# Minibinder variants against a MarR family protein

The surface covered by this binder is mostly helical, a stretch of hydrophobic side chains bordered by charged residues and loops. It belongs to a MarR family protein from Micrococcales. The binder, 66 residues in three helices, started with its second helix along that surface and the other two making contacts on the flanks.

Target sequence: MSNREEHLLSVLRVAAEAQSQLESALRPLDLTVDGWRVLMTIRAAPGASMAEVIEALVIPASSATRVVDGLVDLGAVFRTPAPEDRRRVTLRLSAEGVRRLRRAQDVIRAIEPRDLGSPLPD

Starting binder sequence: DDDDDDDDLFEEAYRMARRLASDKRLTKFERRLLARATGFFTTFFAAYAGNPSDLFRYFYERLSSL

The predicted pose of the binder on its target:
């Protein structure tokens, strides 16, 4: 295995491990990591389109639809037509979405890095 | 002690991932995987915001144990 391939696999493994730990921490909030990433994306750019979500998360369109649908079901995100083009869907945070994002940030800030030394389950 | 080195470790890990992203030998699929991983790191550390050095020390140790 080349040095380049070893580095790629290492980056992917660390990201997957961190995502698994974060998924466990967010579970009591009924948030997946991708759900949380969508909320962060919309907060940074209110009125984000589905195309912007797909690009930001680097996921298939069908996956983005499922994640956004879950957030709409939680009452965290609204879909509205764009003012300039009604065929375009824009996404905005509700008050519930803002509260969930704050709770997620409290959970993330409470993570002690040394506590992350525990092995992740398969 | 080496608190400034912790920031260097964050920058080095991120710089390595970004350098890989420009590697012509990566396939389109490998580039997407890398982009997704680096996007996650960016979002996570922005939200963590407090003292990211300890998180990077943890990830650095995990990388070194591979």
């Amino acid at each position: 295995m080349s040095n380049r391939e070893e580095h790629l696999l290492s980056v992917l493994r660390v990201a997957a491990e961190a995502q698994s730990q974060l998924e466990s921490a967010l579970r009591p909030l009924d948030l997946t990591v991708d759900g949380w990433r969508v909320l962060m994306t919309i907060r940074a750019a209110p009125g984000a389109s589905m195309a912007e979500v797909i690009e930001a998360l680097v996921i298939p369109a069908s996956s983005a639809t499922r994640v956004v649908d879950g957030l709409v079901d939680l009452g965290a995100v609204f879909r509205t037509p764009a003012p300039e083009d009604r065929r375009r869907v824009t996404l905005r945070l509700s008050a519930e979405g803002v509260r969930r994002l704050r709770r997620a940030q409290d959970v993330i800030r409470a993570i002690e890095p040394r506590d992350l030394g525990s092995p992740l389950p398969d | 002690d080496d608190d400034d080195d912790d920031d260097d470790l964050f920058e080095e890990a991120y710089r390595m991932a970004r350098r890989l992203a420009s590697d012509k030998r990566l396939t389109k699929f490998e580039r997407r995987l890398l982009a997704r991983a680096t996007g996650f790191f960016t979002t996570f550390f922005a939200a963590y915001a407090g003292n990211p050095s300890d998180l990077f020390r943890y990830f650095y140790e995990r990388l070194s144990s591979l």

All structures and binding changes described here were computed, and none was measured at the bench. Every mutation was made in the binder, and each variant was built on the current lead, the best design up to that point.

Variant 1. Phenylalanine 44 was changed to tyrosine in the second helix, where the ring had rested against target Leu22, Trp36 and Ile108. The variant was expected to be a much weaker binder than the starting design and was dropped. It could not be placed reliably on the target. Tyrosine adds only a hydroxyl, so this hydrophobic site probably lacked either the room or a hydrogen-bond partner for it.

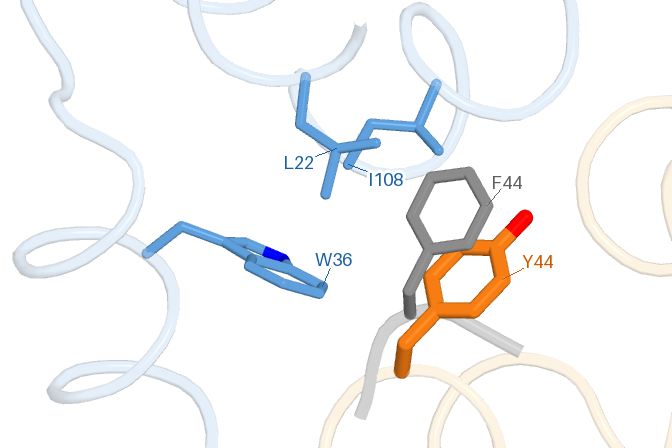
Phenylalanine 44 to tyrosine, with the old side chain in gray, the new one in orange, and target Leu22, Trp36 and Ile108 in blue. Throughout, dashed lines are the polar contacts of just the one model drawn; the text goes by what most predictions agree on, which may be fewer bonds.

Variant 2. The mutations were phenylalanine 40 to aspartate, threonine 43 to alanine and phenylalanine 59 to valine. Binder Phe40 had sat among target Ala18, Gln19, Leu22, Val33, Trp36 and Arg37. Nearby, Thr43 had touched target Trp36 and Met40, while Phe59 in the third helix had met target Ala18. In silico the combination badly underperformed the starting design, which stayed in place. No dependable binding arrangement emerged. Putting a charge in a largely nonpolar pocket was a likely cost, although shrinking the other two side chains may also have mattered.

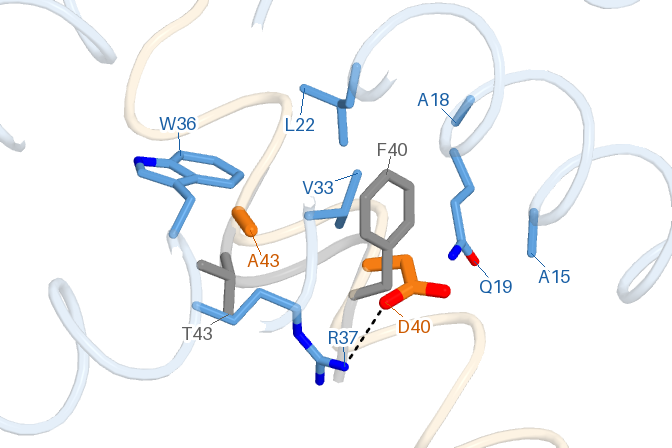
Phenylalanine 40 to aspartate and threonine 43 to alanine, near target Leu22, Val33, Trp36 and Arg37.

Variant 3. This variant combined aspartate 23 to threonine, leucine 34 to phenylalanine and threonine 43 to valine. The binder's loop residue Asp23 had grazed target Arg4, Leu34 had lain against target Leu8, and Thr43 against target Trp36 and Met40. Much weaker binding was predicted, and the mutations were discarded. The geometry of the complex was uncertain. Crowding by the larger ring and loss of the threonine hydroxyl were both plausible causes.

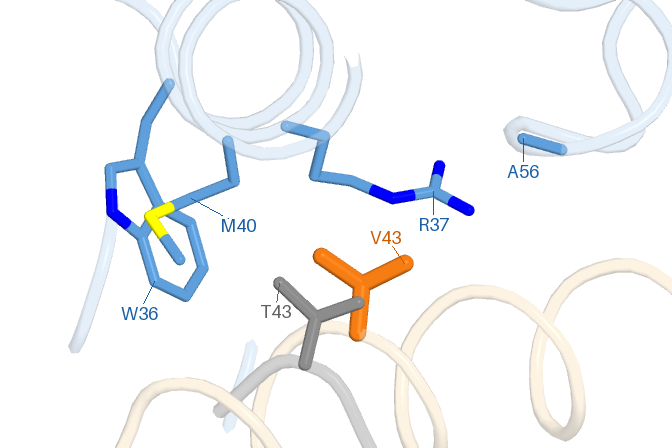
Threonine 43 to valine, with target Trp36, Arg37, Met40 and Ala56.

Variant 4. Tyrosine 48 was changed to phenylalanine at the end of the second helix. The tyrosine had contacted target Ile108 and Pro113 and formed a hydrogen bond to the backbone of target Ile111. This variant outperformed the starting design in silico and became the current lead. The new ring lay against target Gln105, Ile108 and Arg109, and the backbone of binder Asn51 gained a hydrogen bond to that arginine. Binder Leu55 and Leu66 reached target Ile111 and Val11, respectively, while Phe44 lost target Ile108. Removing the hydroxyl apparently let the ring settle differently, which may have been worth more than the original hydrogen bond.

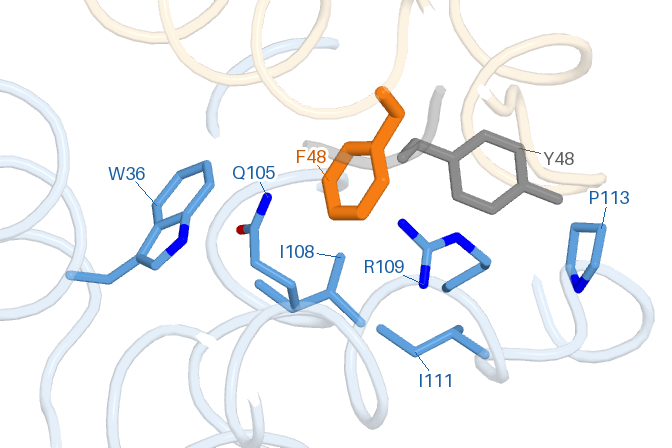
Tyrosine 48 to phenylalanine, among target Gln105, Ile108, Arg109, Ile111 and Pro113.

Variant 5. Aspartate 23 to glycine was paired with asparagine 51 to tyrosine and tyrosine 58 to tryptophan. In the current lead, Asp23 formed a salt bridge with target Arg4, the Asn51 backbone bonded to target Arg109, and Tyr58 leaned on target Pro113 and Leu116. The result was expected to be a far weaker binder and was set aside. Its contacts could not be read with confidence. Tryptophan may have been too bulky for its site, or the two loop mutations may have altered the binder's shape.

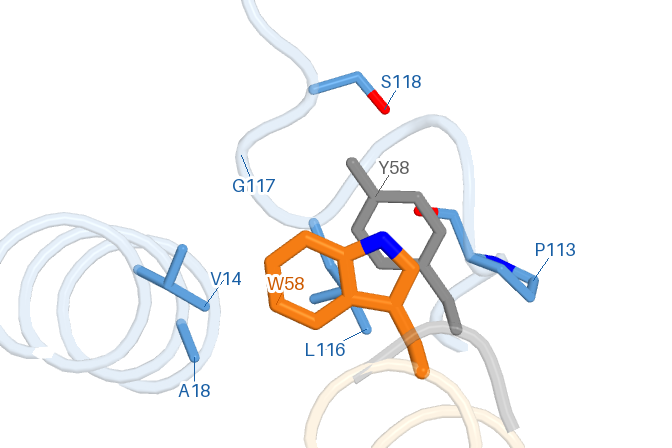
Tyrosine 58 to tryptophan, beside target Val14, Ala18, Pro113 and Leu116.

Variant 6. The only mutation was tyrosine 58 to arginine, replacing the third-helix ring that covered target Pro113 and Leu116. It underperformed the current lead by a wide margin in silico and was not kept. Although no trustworthy placement was found, the single change suggested that this nonpolar target loop suited a flat ring much better than a flexible, charged chain.

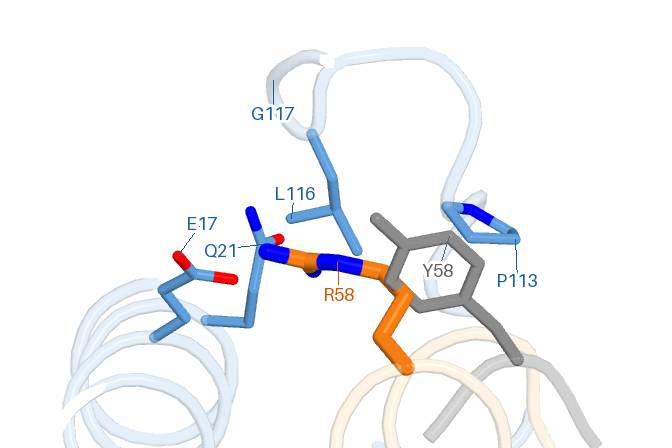
Tyrosine 58 to arginine, overlaid on the earlier design's pose, with target Glu17, Gln21, Pro113 and Leu116.

Variant 7. Leucine 20 was changed to valine, aspartate 23 to asparagine and arginine 32 to tyrosine. Binder Leu20 had touched target His7, Asp23 had paired with target Arg4, and Arg32 had rested on target Val58. Predicted binding was about the same, so the current lead was retained. Val20 and Asn23 of the binder made no persistent contact, whereas Tyr32 still met target Val58. Binder Ala47 gained target Trp36, and Leu34 lost target Val11. The salt bridge at position 23 therefore seemed dispensable, unless the other changes made up for it.

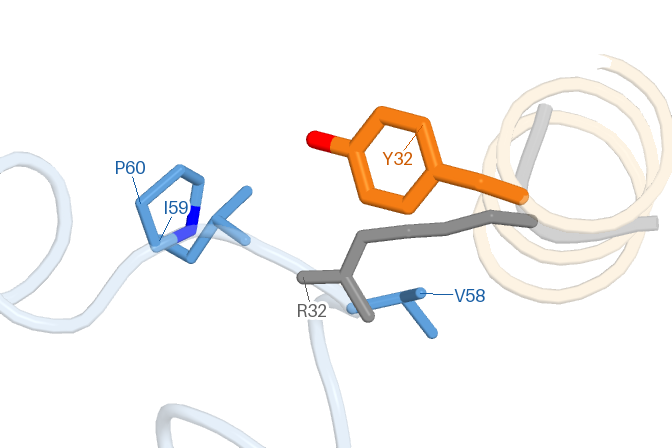
Arginine 32 to tyrosine, next to target Val58, Ile59 and Pro60.

Variant 8. The mutations were alanine 13 to tyrosine, glutamate 30 to glutamine and glycine 39 to serine. Binder Ala13 had no regular partner, Glu30 lay on target Leu8 close to the similarly charged Glu5, and Gly39 only brushed target Arg37. The variant was expected to be a stronger binder, and all three mutations entered the current lead. Ser39 formed hydrogen bonds to target Arg37 and the backbone of target Ala56. Gln30 stayed on target Leu8, and Tyr13 lightly touched target Val11. Binder Met16 gained contact with target His7 and Val11, while Leu34 lost target Val11 and Arg36 lost its bond to the target's Leu57 backbone. The new hydrogen bonds and the relief of charge repulsion could each have helped, but their effects were not separated.

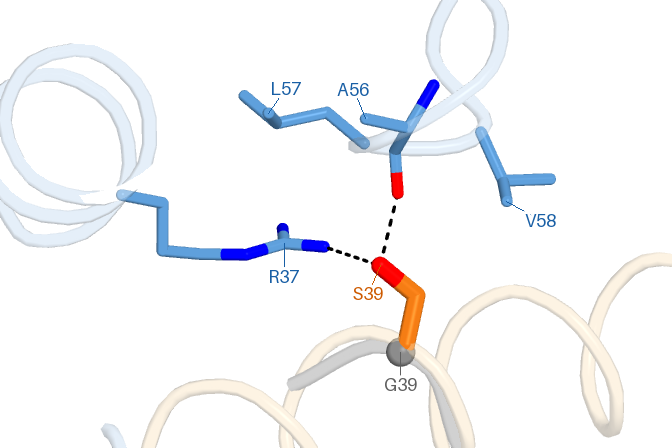
Glycine 39 to serine, with target Arg37, Ala56, Leu57 and Val58.

Variant 9. This variant carried arginine 25 to proline, threonine 43 to valine and serine 53 to glutamate. In the binder's loops, Arg25 had been near the positive charge of target Arg4, and Ser53 had just reached target Arg109. Thr43 had fitted against target Trp36, Arg37 and Met40. The design fell far behind the current lead in silico and was abandoned, with no clear binding mode. Valine at position 43 had again accompanied a large loss, hinting that polarity was useful there, though proline could also have distorted its loop.

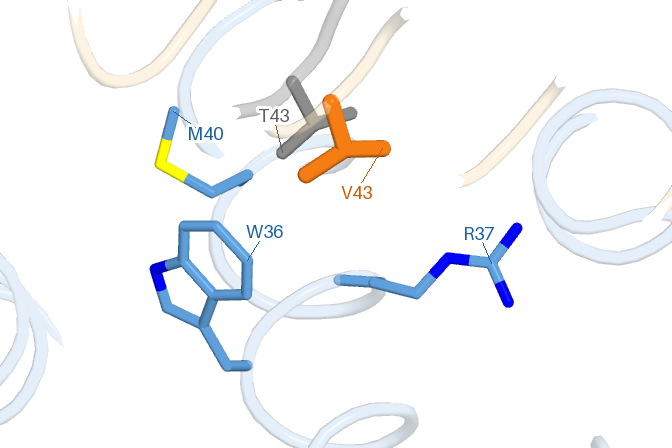
Threonine 43 to valine, facing target Trp36, Arg37 and Met40.

Variant 10. Alanine 35 was changed to glycine, phenylalanine 40 to serine and tyrosine 58 to leucine. Binder Ala35 had skimmed target Val58, and Tyr58 had covered target Pro113 and Leu116. Phe40 had filled the pocket formed by target Ala15, Ala18, Gln19, Leu22, Val33 and Arg37. A much weaker binder was predicted, leaving the current lead unchanged. The modelled complex was too uncertain to interpret. Losing two aromatic rings probably removed substantial packing, and glycine may have loosened the helix.

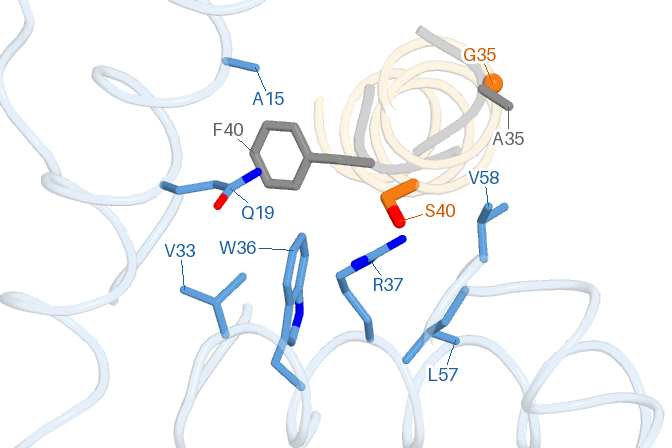
Phenylalanine 40 to serine and alanine 35 to glycine, overlaid on the earlier design's pose, with target Ala15, Gln19, Val33, Arg37 and Val58.

Variant 11. Tyrosine 13 to phenylalanine came with threonine 43 to histidine and leucine 55 to valine. Binder Tyr13 had grazed target Val11, Thr43 had met target Trp36, Arg37 and Met40, and Leu55 had touched target Ile111 and Leu116. The variant roughly matched the current lead in silico and was not adopted. His43 kept the threonine's neighbours and added a hydrogen bond to target Arg37, Val55 kept the leucine's, and Phe13 had no lasting contact. Binder Phe44 gained target Ala18 and the Ala49 backbone bonded to target Arg109, but Met16 lost target His7 and Tyr58 lost target Pro113. Position 43 thus appeared to accept a larger polar side chain.

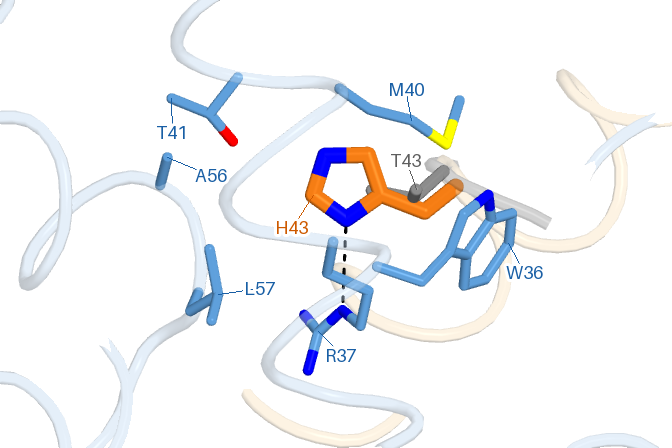
Threonine 43 to histidine, near target Trp36, Arg37 and Met40.

Variant 12. The second helix received leucine 33 to glutamine, alanine 35 to valine and serine 39 to tyrosine. Binder Leu33 had lain on target Leu12, Ala35 had brushed target Val58, and Ser39 had bonded to target Arg37 and Ala56. The variant was expected to be a weaker binder and was dropped. Gln33 still met target Leu12, and Val35 rested on target Val58. Tyr39 lay against target Ala56 and Val58 without the serine's hydrogen bonds, and binder Met16 lost target His7. The missing bonds, or a polar amide against a leucine, could explain the decline.

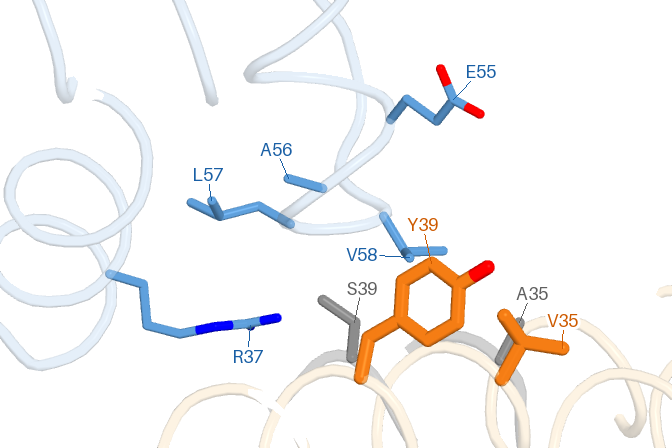
Serine 39 to tyrosine and alanine 35 to valine, with target Arg37, Ala56 and Val58.

Variant 13. Arginine 62 was changed to methionine in the third helix. The arginine had lain against target Val14 and formed a salt bridge with target Glu17. This variant underperformed in silico, so the arginine stayed. Methionine preserved the contact with target Val14 but could not pair with the glutamate, which suggested that the charge itself contributed.

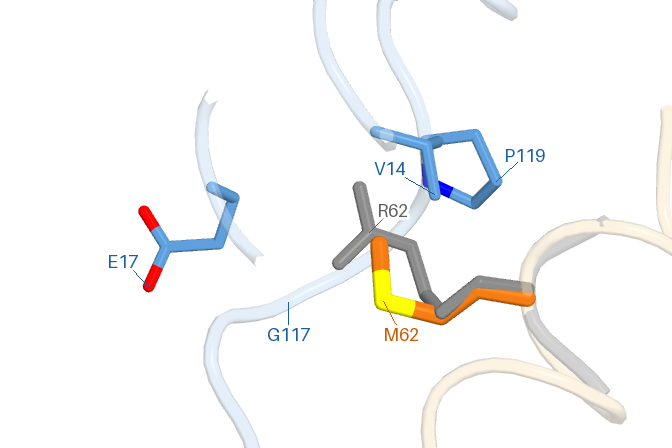
Arginine 62 to methionine, beside target Val14 and Glu17.

Variant 14. The mutations were serine 39 to glutamine, phenylalanine 48 to tryptophan and arginine 62 to glutamine. Binder Ser39 had bonded to target Arg37 and Ala56, Phe48 had touched target Ile108 and Arg109, and Arg62 had engaged target Val14 and Glu17. Binding was predicted to be far weaker, and none was carried forward. No reliable interface was obtained. Larger side chains at positions 39 and 48 may have caused crowding, on top of the loss of the charge at 62.

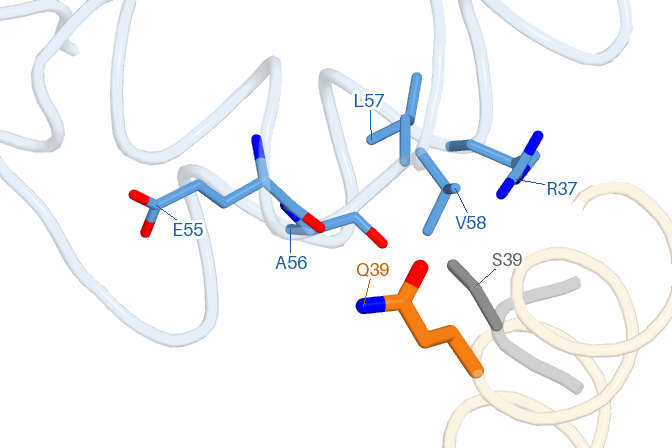
Serine 39 to glutamine, overlaid on the earlier design's pose, with target Arg37, Ala56 and Val58.

Variant 15. Serine 39 was changed to alanine, phenylalanine 48 to aspartate and tyrosine 58 to arginine. On the target, the serine had bonded to Arg37 and Ala56, the phenylalanine had met Ile108 and Arg109, and the tyrosine had covered Pro113 and Leu116. The variant greatly underperformed in silico and was discarded. Ala39 made only glancing contacts, Asp48 scarcely reached target Arg109, and Arg58 formed a salt bridge with target Glu17 in place of the loop contacts. Binder Phe41 and Leu55 gained target Ala18, and Phe44 gained target Ile108, but the binder's first helix lost contacts with target His7 and Val11. The new charge pair apparently could not replace the lost ring packing and hydrogen bonds.

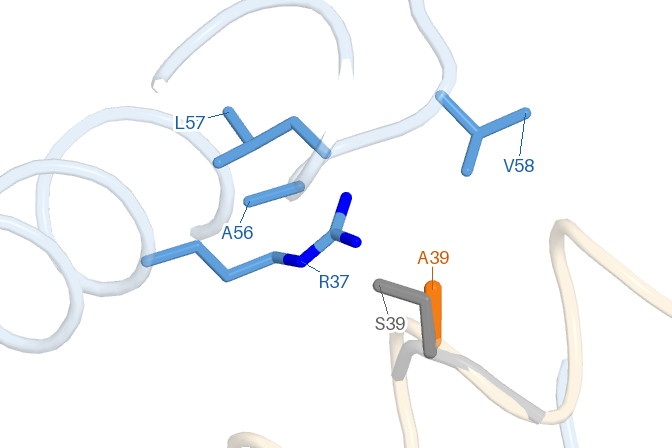
Serine 39 to alanine, near target Arg37, Ala56, Leu57 and Val58.

Variant 16. This variant combined arginine 36 to tryptophan, serine 39 to methionine and phenylalanine 44 to leucine. Binder Arg36 had leaned on target Val58, Ser39 had bonded to target Arg37 and Ala56, and Phe44 had touched target Leu22. It was expected to bind much more weakly than the current lead and went no further. Its position on the target remained unresolved. Methionine's lack of a hydroxyl, the bulk of tryptophan and the missing ring at 44 were all possible causes.

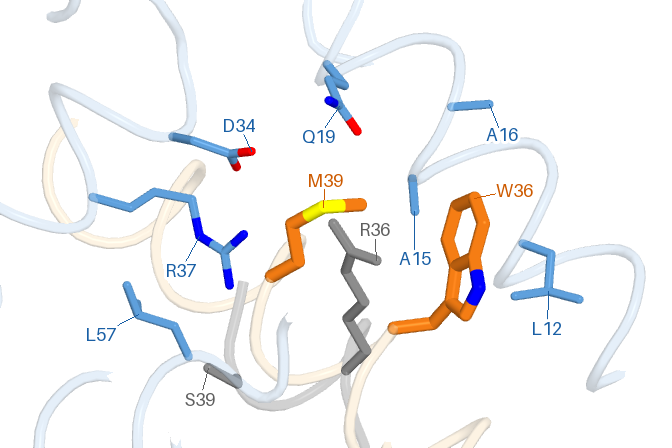
Arginine 36 to tryptophan and serine 39 to methionine, with target Leu12, Gln19, Asp34, Arg37 and Leu57.

Variant 17. Aspartate 3 was changed to asparagine in the binder's acidic N-terminal stretch, where it had made no consistent contact with the target. Performance in silico was essentially unchanged, and the current lead stood. Asparagine found no partner either, as would be expected for a position away from the interface.

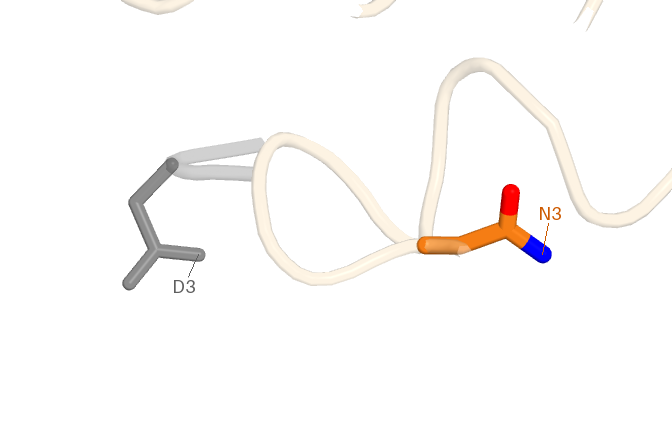
Aspartate 3 to asparagine, with the old binder overlaid on the new pose and no target residue near enough to draw.

Variant 18. The mutations were aspartate 6 to methionine, arginine 25 to glycine and serine 53 to asparagine. Binder Asp6 had no stable contact, Arg25 sat near the like charge of target Arg4, and Ser53 lightly touched target Arg109. The variant outperformed the current lead in silico and replaced it. Asn53 formed a hydrogen bond to the backbone of target Arg109, Gly25 just brushed target Arg4, and Met6 remained without a partner. The added bond and reduced repulsion were plausible contributors, although neither was tested alone.

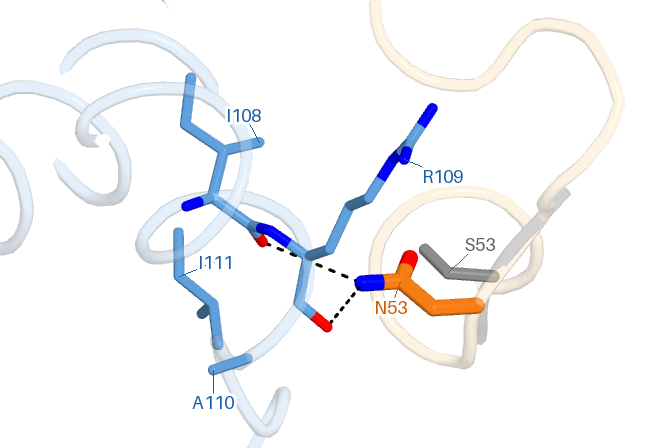
Serine 53 to asparagine, alongside target Ile108, Arg109, Ala110 and Ile111.

Variant 18 was the best design overall. Its interface was modelled with confidence, and it was expected to be a far stronger binder than the starting design. It carried the mutations of variants 4, 8 and 18, giving Met6, Tyr13, Gly25, Gln30, Ser39, Phe48 and Asn53.

Final binder sequence: DDDDDMDDLFEEYYRMARRLASDKGLTKFQRRLLARATSFFTTFFAAFAGNPNDLFRYFYERLSSL

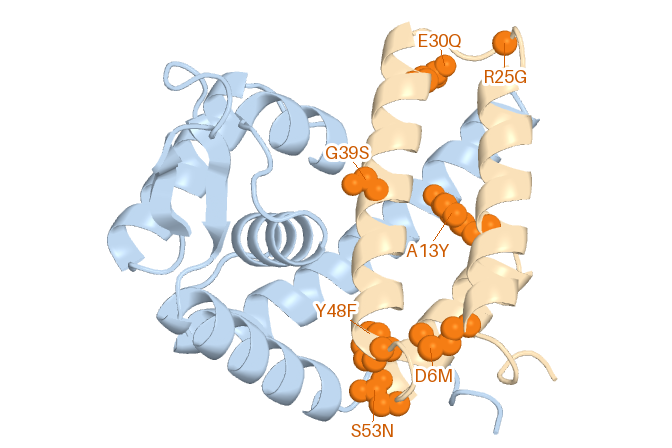
The whole final complex, with the target in pale blue, the binder in pale orange and the side chains that differ from the start as orange spheres.

For this target, the predictions favored an aromatic face on the binder's second helix: Phe40 in the pocket around target Leu22 and Val33, Phe44 against target Leu22, and Phe48 against target Ile108. Single mutations supported phenylalanine over tyrosine at both 44 and 48, whereas the evidence for position 40 came from combinations. On the third helix, they favored keeping Tyr58 against target Leu116 and a positive charge at 62 opposite target Glu17.

Around that core, and with less certainty because the mutations came in groups, the predictions favored a small hydrogen-bonding residue at binder position 39, threonine or histidine at 43, and asparagine at 53. They also leaned toward uncharged residues at 25 and 30, near target Arg4 and Glu5. They argued against charged or small replacements for the interface rings, bulky side chains at 39, and like charges facing each other at the rim.